Client: The target is a DUF2726 domain-containing protein from Deinococcus.

Target sequence: MTARRSPVLREPVAHLEPDLPAAERGLATPTVPEHLDVAVKLCFFSRSEDRFFRTLEQALPAGYRVFPNVRLNDVFVITAPPPQRRGTYARLRDKHVDFLIVVLPEHRPVAALELDGRSHDNNQQQHRDAVKDRAFQCAGLPLLRVRAEETHTPASLQALLWPHLHPTEEALAHA

Starting minibinder: MTLEEQIEFVKSIIAGLEGELKALKKALARTGSSKRSKKLRRRIRKVKRNIRKLRKELAKLEAAQ

Predicted structure:
Amino acid sequence: MTARRSPVLREPVAHLEPDLPAAERGLATPTVPEHLDVAVKLCFFSRSEDRFFRTLEQALPAGYRVFPNVRLNDVFVITAPPPQRRGTYARLRDKHVDFLIVVLPEHRPVAALELDGRSHDNNQQQHRDAVKDRAFQCAGLPLLRVRAEETHTPASLQALLWPHLHPTEEALAHA
Amino acid sequence: MTLEEQIEFVKSIIAGLEGELKALKKALARTGSSKRSKKLRRRIRKVKRNIRKLRKELAKLEAAQ
């Protein structure tokens, strides 16, 4: 058997999914419909997201890359002791960040961005996203928020990103 | 990035922002609309602030050479 299936070889439970079918837990096995009413989206991004993503790609220096719509459970490892791991996973489940910036070749996360186009309409959303803010703060990964209605250029995004691409020793110590 | 590469990258960001500042000042001089003038002035202030911050950062990097 490969080491991938051994609990000893698993990383922290940030990517934990049940290895057991529902029937082994006493749950009925779900049936899969023969047909699902789905179609492929014509556009992955809204127009403002697309414009911003293209500008962000142009802003990144060599050795960095950006990925859109990244799940938080794919960004963070859960370090909680085993009794608390499911609770931490559940708090992060189904949460995403709009853009994740990584450094190559490791693909190590160095910063994330949220494109906030609905700040007046999202006062309740800001309160509901406090768990997201806390996760980035605790993990020491910068979460940058920018407004969609503002003009963004490659130079303006480079200026925003620069401290996070080349943090000083003092900045790393406070993270 | 090496220290030299960081210095050149920050210089290139400043140059890009200075080009934007020139273009915004040109557009401000040509516009007759008070609404567009207000938007342009806000953008000009923001670009100037970013240039100032990056010039401070550049000075720190150059002192470390």
């Amino acid at each position: 058997m490969t080491a991938r299936r051994s609990p000893v070889l698993r990383e922290p439970v940030a990517h934990l999914e049940p290895d057991l079918p529902a029937a082994e837990r006493g749950l009925a096995t779900p049936t899969v419909p023969e047909h699902l009413d789905v179609a492929v989206k014509l556009c992955f991004f809204s127009r403002s997201e697309d414009r911003f993503f293209r500008t962000l790609e142009q802003a990144l220096p060599a050795g960095y890359r950006v990925f859109p719509n990244v799940r938080l459970n794919d960004v963070f490892v859960i370090t909680a002791p085993p009794p608390q791991r499911r609770g931490t996973y559940a708090r992060l489940r189904d949460k995403h960040v709009d853009f994740l910036i990584v450094v190559l070749p490791e693909h190590r996360p160095v910063a994330a961005l949220e494109l906030d186009g609905r700040s007046h309409d999202n006062n309740q959303q800001q309160h509901r996203d406090a768990v997201k803010d806390r996760a980035f703060q605790c993990a020491g990964l910068p979460l940058l928020r920018v407004r969609a209605e503002e003009t963004h250029t490659p130079a303006s995004l480079q200026a925003l990103l620069w401290p996070h691409l080349h943090p000083t020793e003092e900045a790393l110590a406070h993270a | 990035m090496t220290l030299e590469e960081q210095i050149e990258f920050v210089k290139s960001i400043i140059a890009g922002l200075e080009g934007e500042l020139k273009a915004l000042k040109k557009a401000l001089a040509r516009t007759g609309s008070s609404k567009r003038s207000k938007k342009l002035r806000r953008r000009i202030r923001k670009v100037k602030r970013n240039i100032r911050k990056l010039r401070k950062e550049l000075a720190k990097l150059e002192a470390a050479q």

Consultant: Every structure and outcome here is predicted by a model, with no measurement of binding behind it.

Client: What does Q6E/E20R do?

Consultant: It comes out far behind the start in the prediction. Originally, binder Gln6 rests on target Trp162 and His166, and binder Glu20 hydrogen-bonds to target Thr153. The variant has no reliable placement. Reversing the charge at 20 may spoil that bond, but either edit could be responsible.

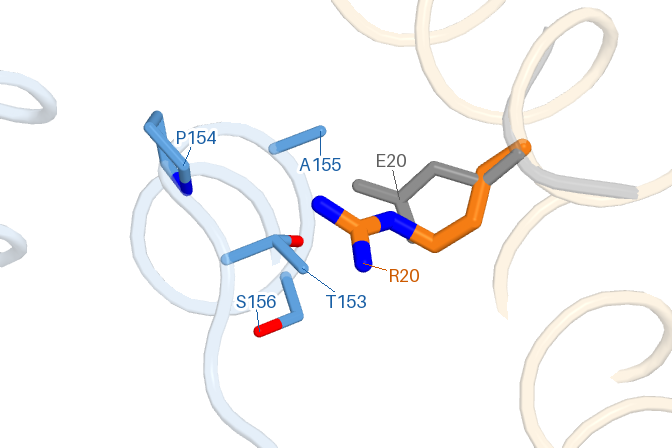
E20R overlaid on the earlier pose, with the old side chain gray, the new one orange, and target Thr153, Pro154, Ala155 and Ser156 blue. These views use one predicted model apiece and draw its polar contacts as dashes; the discussion ignores those that don't recur across predictions.

Client: And V10A/R43F?

Consultant: This falls far behind the start, with no settled pose. Binder Val10 normally touches target Trp162, and binder Arg43 meets target Thr151. Alanine may be too short to reach, or a rigid phenylalanine may fit poorly beside the threonine.

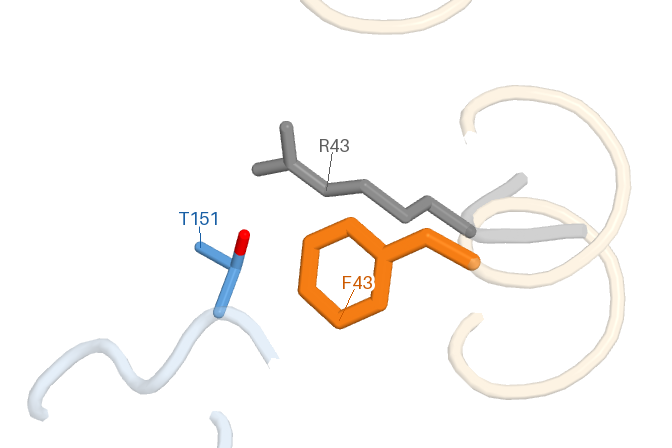
R43F beside target Thr151.

Client: How about F9E/L17A?

Consultant: The prediction puts it far behind the start and cannot place it confidently. In the binder's first helix, Phe9 lies against target Pro61, Gln158 and Trp162, and Leu17 covers target Ala155. Adding charge at one site and trimming the other probably sacrifices hydrophobic packing.

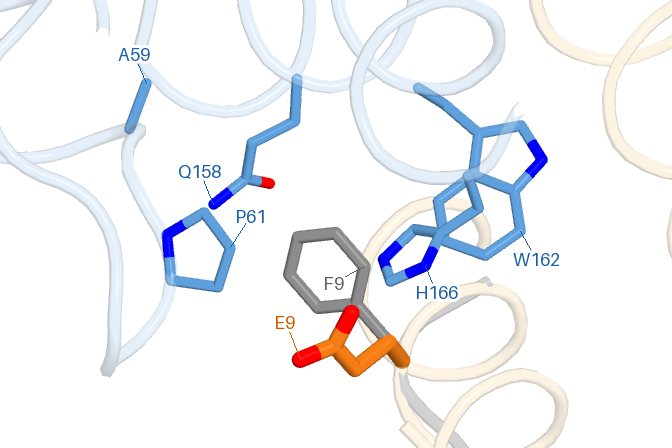
F9E overlaid on the earlier pose, near target Pro61, Gln158 and Trp162.

Client: What happens with F9W/L17R/R43K?

Consultant: It also lands far behind the start, its position uncertain. Tryptophan could crowd binder Phe9's site, arginine brings charge to target Ala155, and lysine alters the side chain meeting target Thr151. Their effects cannot be separated.

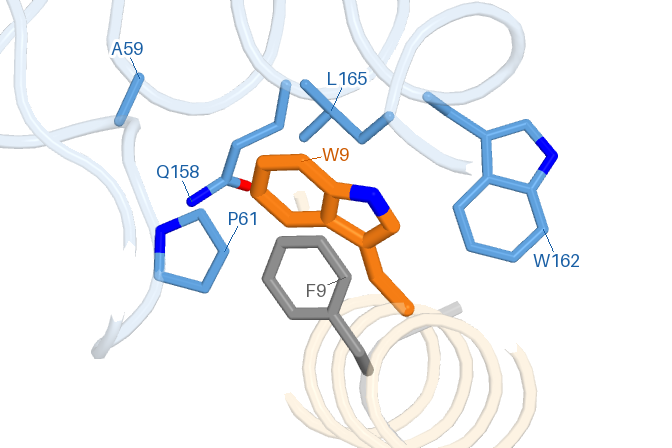
F9W near target Pro61, Gln158 and Trp162.

Client: And Q6M/N50D?

Consultant: That comes out ahead in the prediction, so both edits carry forward. Binder Met6 keeps glutamine's contacts with target Trp162 and His166 and adds Pro167; a flexible, nonpolar chain plausibly suits those rings. In the binder's second helix, Asp50 touches target Ala159 as asparagine did. Binder Leu61 now reaches target Trp162, while binder Lys46 loses its salt bridge to target Glu150. Neither edit can take sole credit.

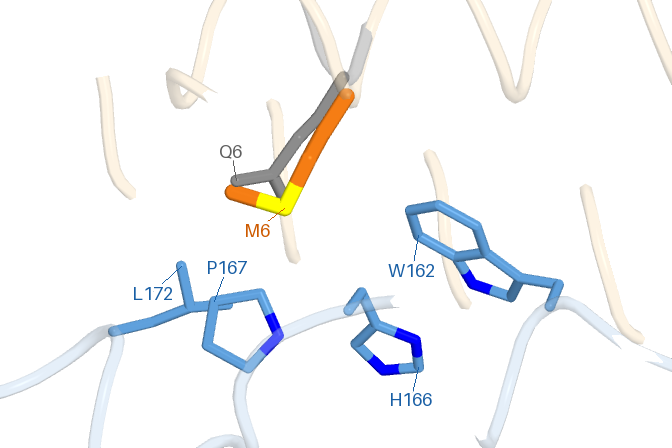
Q6M with target Trp162, His166 and Pro167.

Client: What about M6I/V10I/I13Q?

Consultant: It comes out far behind the best design so far, without a dependable pose. Binder Met6 and Val10 both lean on target Trp162, where isoleucines might fit awkwardly. Glutamine also puts a polar group where binder Ile13 sits against target Gln158 and Ala159.

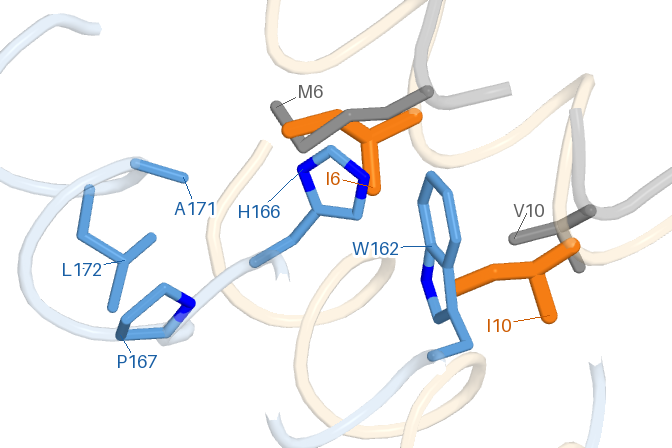
M6I and V10I near target Trp162, His166 and Pro167.

Client: How does I13Y/L17I/L54M fare?

Consultant: Far behind in the prediction, with no clear docking. The original binder residues cover target Ala155, Gln158, Ala159 and Trp162. All the replacements remain largely hydrophobic, which suggests that shape matters along this target helix too.

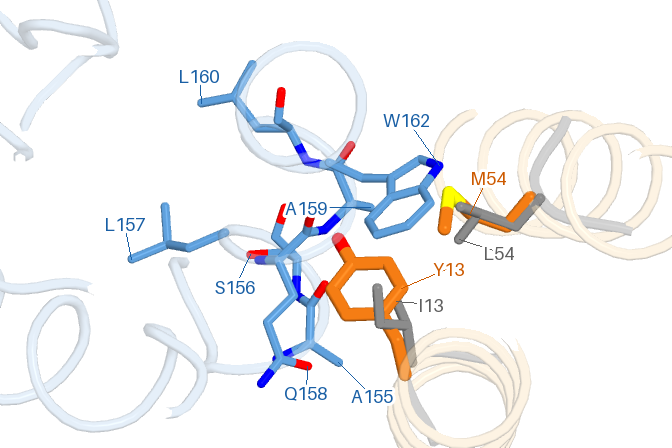
I13Y and L54M overlaid on the earlier pose, with target Ala155, Gln158, Ala159 and Trp162.

Client: And F9W/L17S?

Consultant: This pair falls far behind the best design so far and cannot be placed reliably. Small, polar serine may leave target Ala155 uncovered, or tryptophan may be too bulky between target Pro61 and Trp162. Both F9W variants also replace binder Leu17, so tryptophan's own effect is unresolved.

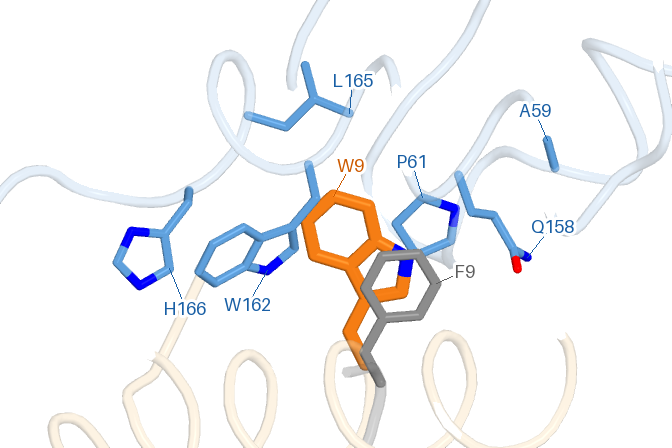
F9W beside target Pro61, Gln158, Trp162 and Leu165.

Client: What does A15K/A64K change?

Consultant: It comes out about level in the prediction and is not kept. Neither binder alanine has a steady target contact, nor does Lys15. Binder Lys64, near the chain's end, forms a salt bridge with target Glu169, with no evident overall benefit.

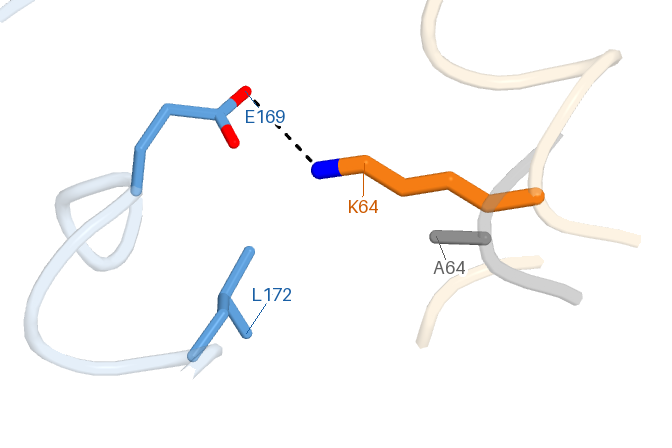
A64K with target Glu169 and Leu172.

Client: How about L3G/I13M/E20R?

Consultant: The prediction leaves it far behind, with its pose unresolved. Binder Leu3 has no steady contact, though glycine could loosen its helix. Methionine reshapes the side chain facing target Gln158 and Ala159, and arginine again removes the carboxylate suited to target Thr153.

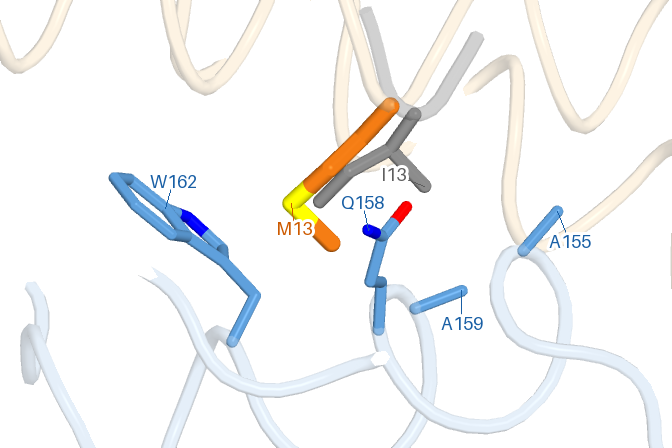
I13M near target Ala155, Gln158, Ala159 and Trp162.

Client: And V10I/L17E/E20M?

Consultant: That ends up far behind too, lacking a trustworthy placement. Isoleucine adds bulk by target Trp162, glutamate puts charge where leucine covered target Ala155, and methionine is a poor hydrogen-bond partner for target Thr153. Any of these could contribute.

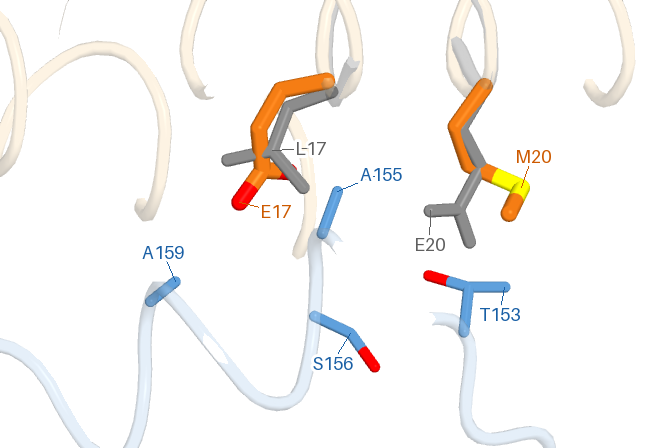
L17E and E20M overlaid on the earlier pose, near target Thr153 and Ala155.

Client: What happens with E4A/A15K/E57G?

Consultant: It comes out ahead in the prediction and becomes the best design so far, with all three edits kept. Binder positions 4 and 15 have no steady contact before or after, and 57 only grazes target Trp162 either way. Elsewhere, binder Met1 gains target Tyr64 and binder Ile13 gains target Trp162, while binder Met6 loses target Pro167. The binder may settle a little differently, but the edited residues' own contacts don't explain the gain.

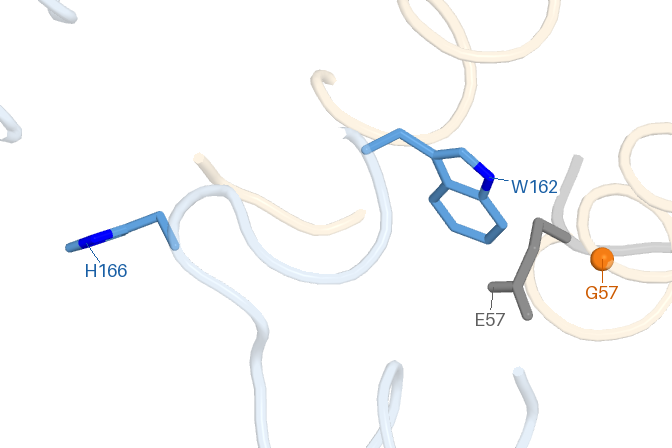
E57G near target Trp162 and His166.

Client: And M1W/K60F?

Consultant: It falls far behind the best design so far. Binder Trp1 keeps methionine's contacts with target Pro61 and Tyr64, adds Trp162 and Pro167, and hydrogen-bonds to Tyr64. Binder Phe60 reaches target His174, where lysine had no steady partner. These contacts don't explain the setback, and they show that touching more of the target need not help.

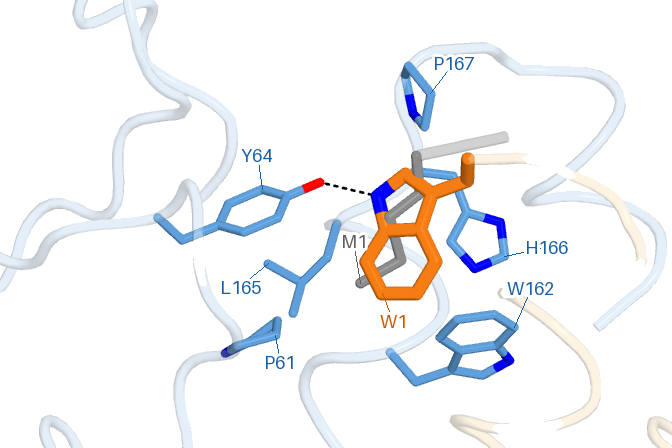
M1W with target Pro61, Tyr64, Trp162 and Pro167.

Client: What about I13A/E20T/A64I?

Consultant: This one comes out behind in the prediction. Binder Ala13 keeps target Gln158 but loses Ala159 and Trp162, and binder Thr20 loses the hydrogen bond to target Thr153. Both are probably too short. Binder Ile64 picks up target Ala175, apparently without making up the difference.

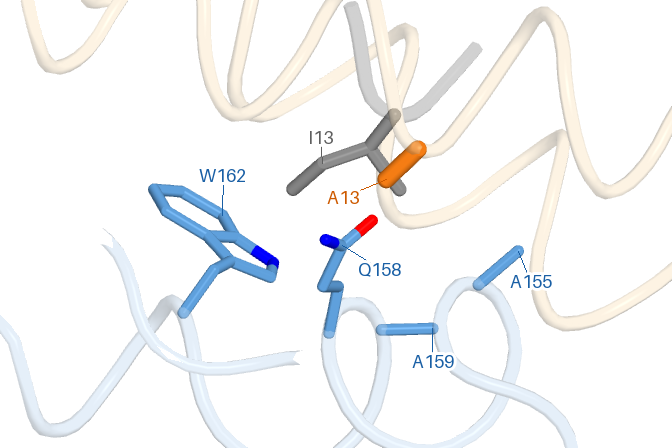
I13A with target Gln158, Ala159 and Trp162.

Client: How does F9L/I13Q/G16W do?

Consultant: Far behind in the prediction, with no convincing pose. Leucine removes the aromatic ring beside target Pro61 and Trp162, and glutamine makes a packing position polar. Binder Gly16 only brushes target Ala155, but there may be little room there for tryptophan.

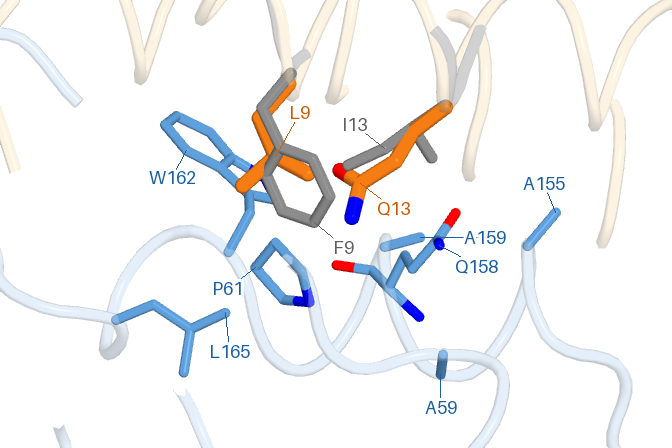
F9L and I13Q overlaid on the earlier pose, with target Pro61, Gln158, Ala159 and Trp162.

Client: And V10I/K26R?

Consultant: It comes out far behind and cannot be docked with confidence. Both edits are conservative, but binder Val10 presses on target Trp162, whereas binder Lys26 has no steady contact. Isoleucine's extra carbon is therefore the likelier cause.

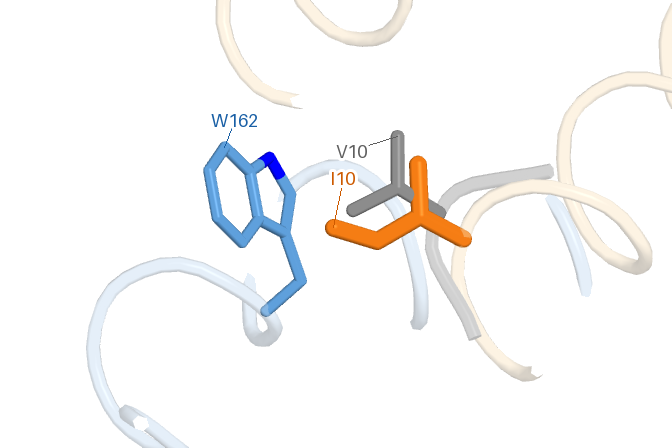
V10I beside target Trp162.

Client: What does K26R/G32S do?

Consultant: It finishes about level in the prediction and is not kept. Neither binder position, 26 in the first helix or 32 in the loop, holds a target contact before or after. Since K26R is tolerated here, V10I probably caused the previous setback.

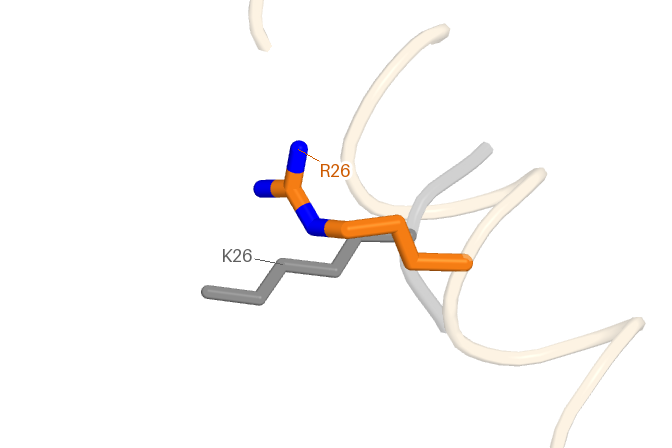
K26R, with no target residue close enough to draw.

Client: Which design is best overall?

Consultant: The one carrying E4A/Q6M/A15K/N50D/E57G, which comes out ahead of the start and has a confidently predicted interface.

Its sequence: MTLAEMIEFVKSIIKGLEGELKALKKALARTGSSKRSKKLRRRIRKVKRDIRKLRKGLAKLEAAQ

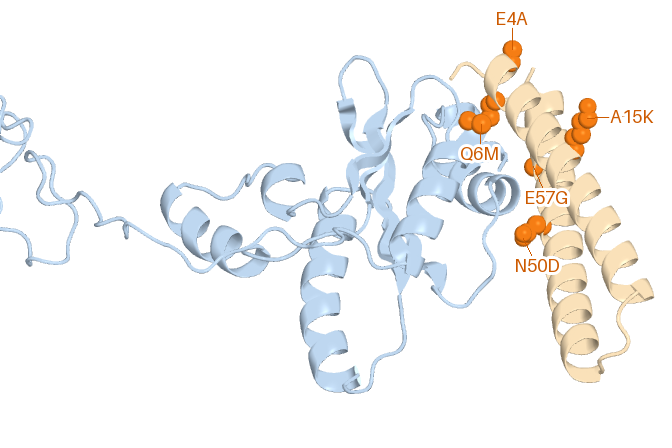
The final complex, with the target pale blue, the binder pale orange and side chains that differ from the start as orange spheres.

Client: So what does this target want from a binder?

Consultant: The predictions favor closely fitted hydrophobic side chains around target Trp162 and its helix. On the binder, that means flexible Met6, aromatic Phe9, compact Val10 and aliphatic Ile13 and Leu54, with Leu17 covering target Ala155. At the edges, binder Met1 meets target Pro61 and Tyr64, binder Glu20 has the reach to hydrogen-bond with target Thr153, and binder Arg43 rests on target Thr151.

The predictions disfavor enlarging binder Val10, putting small, polar or charged residues at 9, 13 or 17, replacing Glu20, and adding aromatics at 1 and 60 together. Because the edits came in combinations, these cautions are inferences, with the clearest evidence at position 10.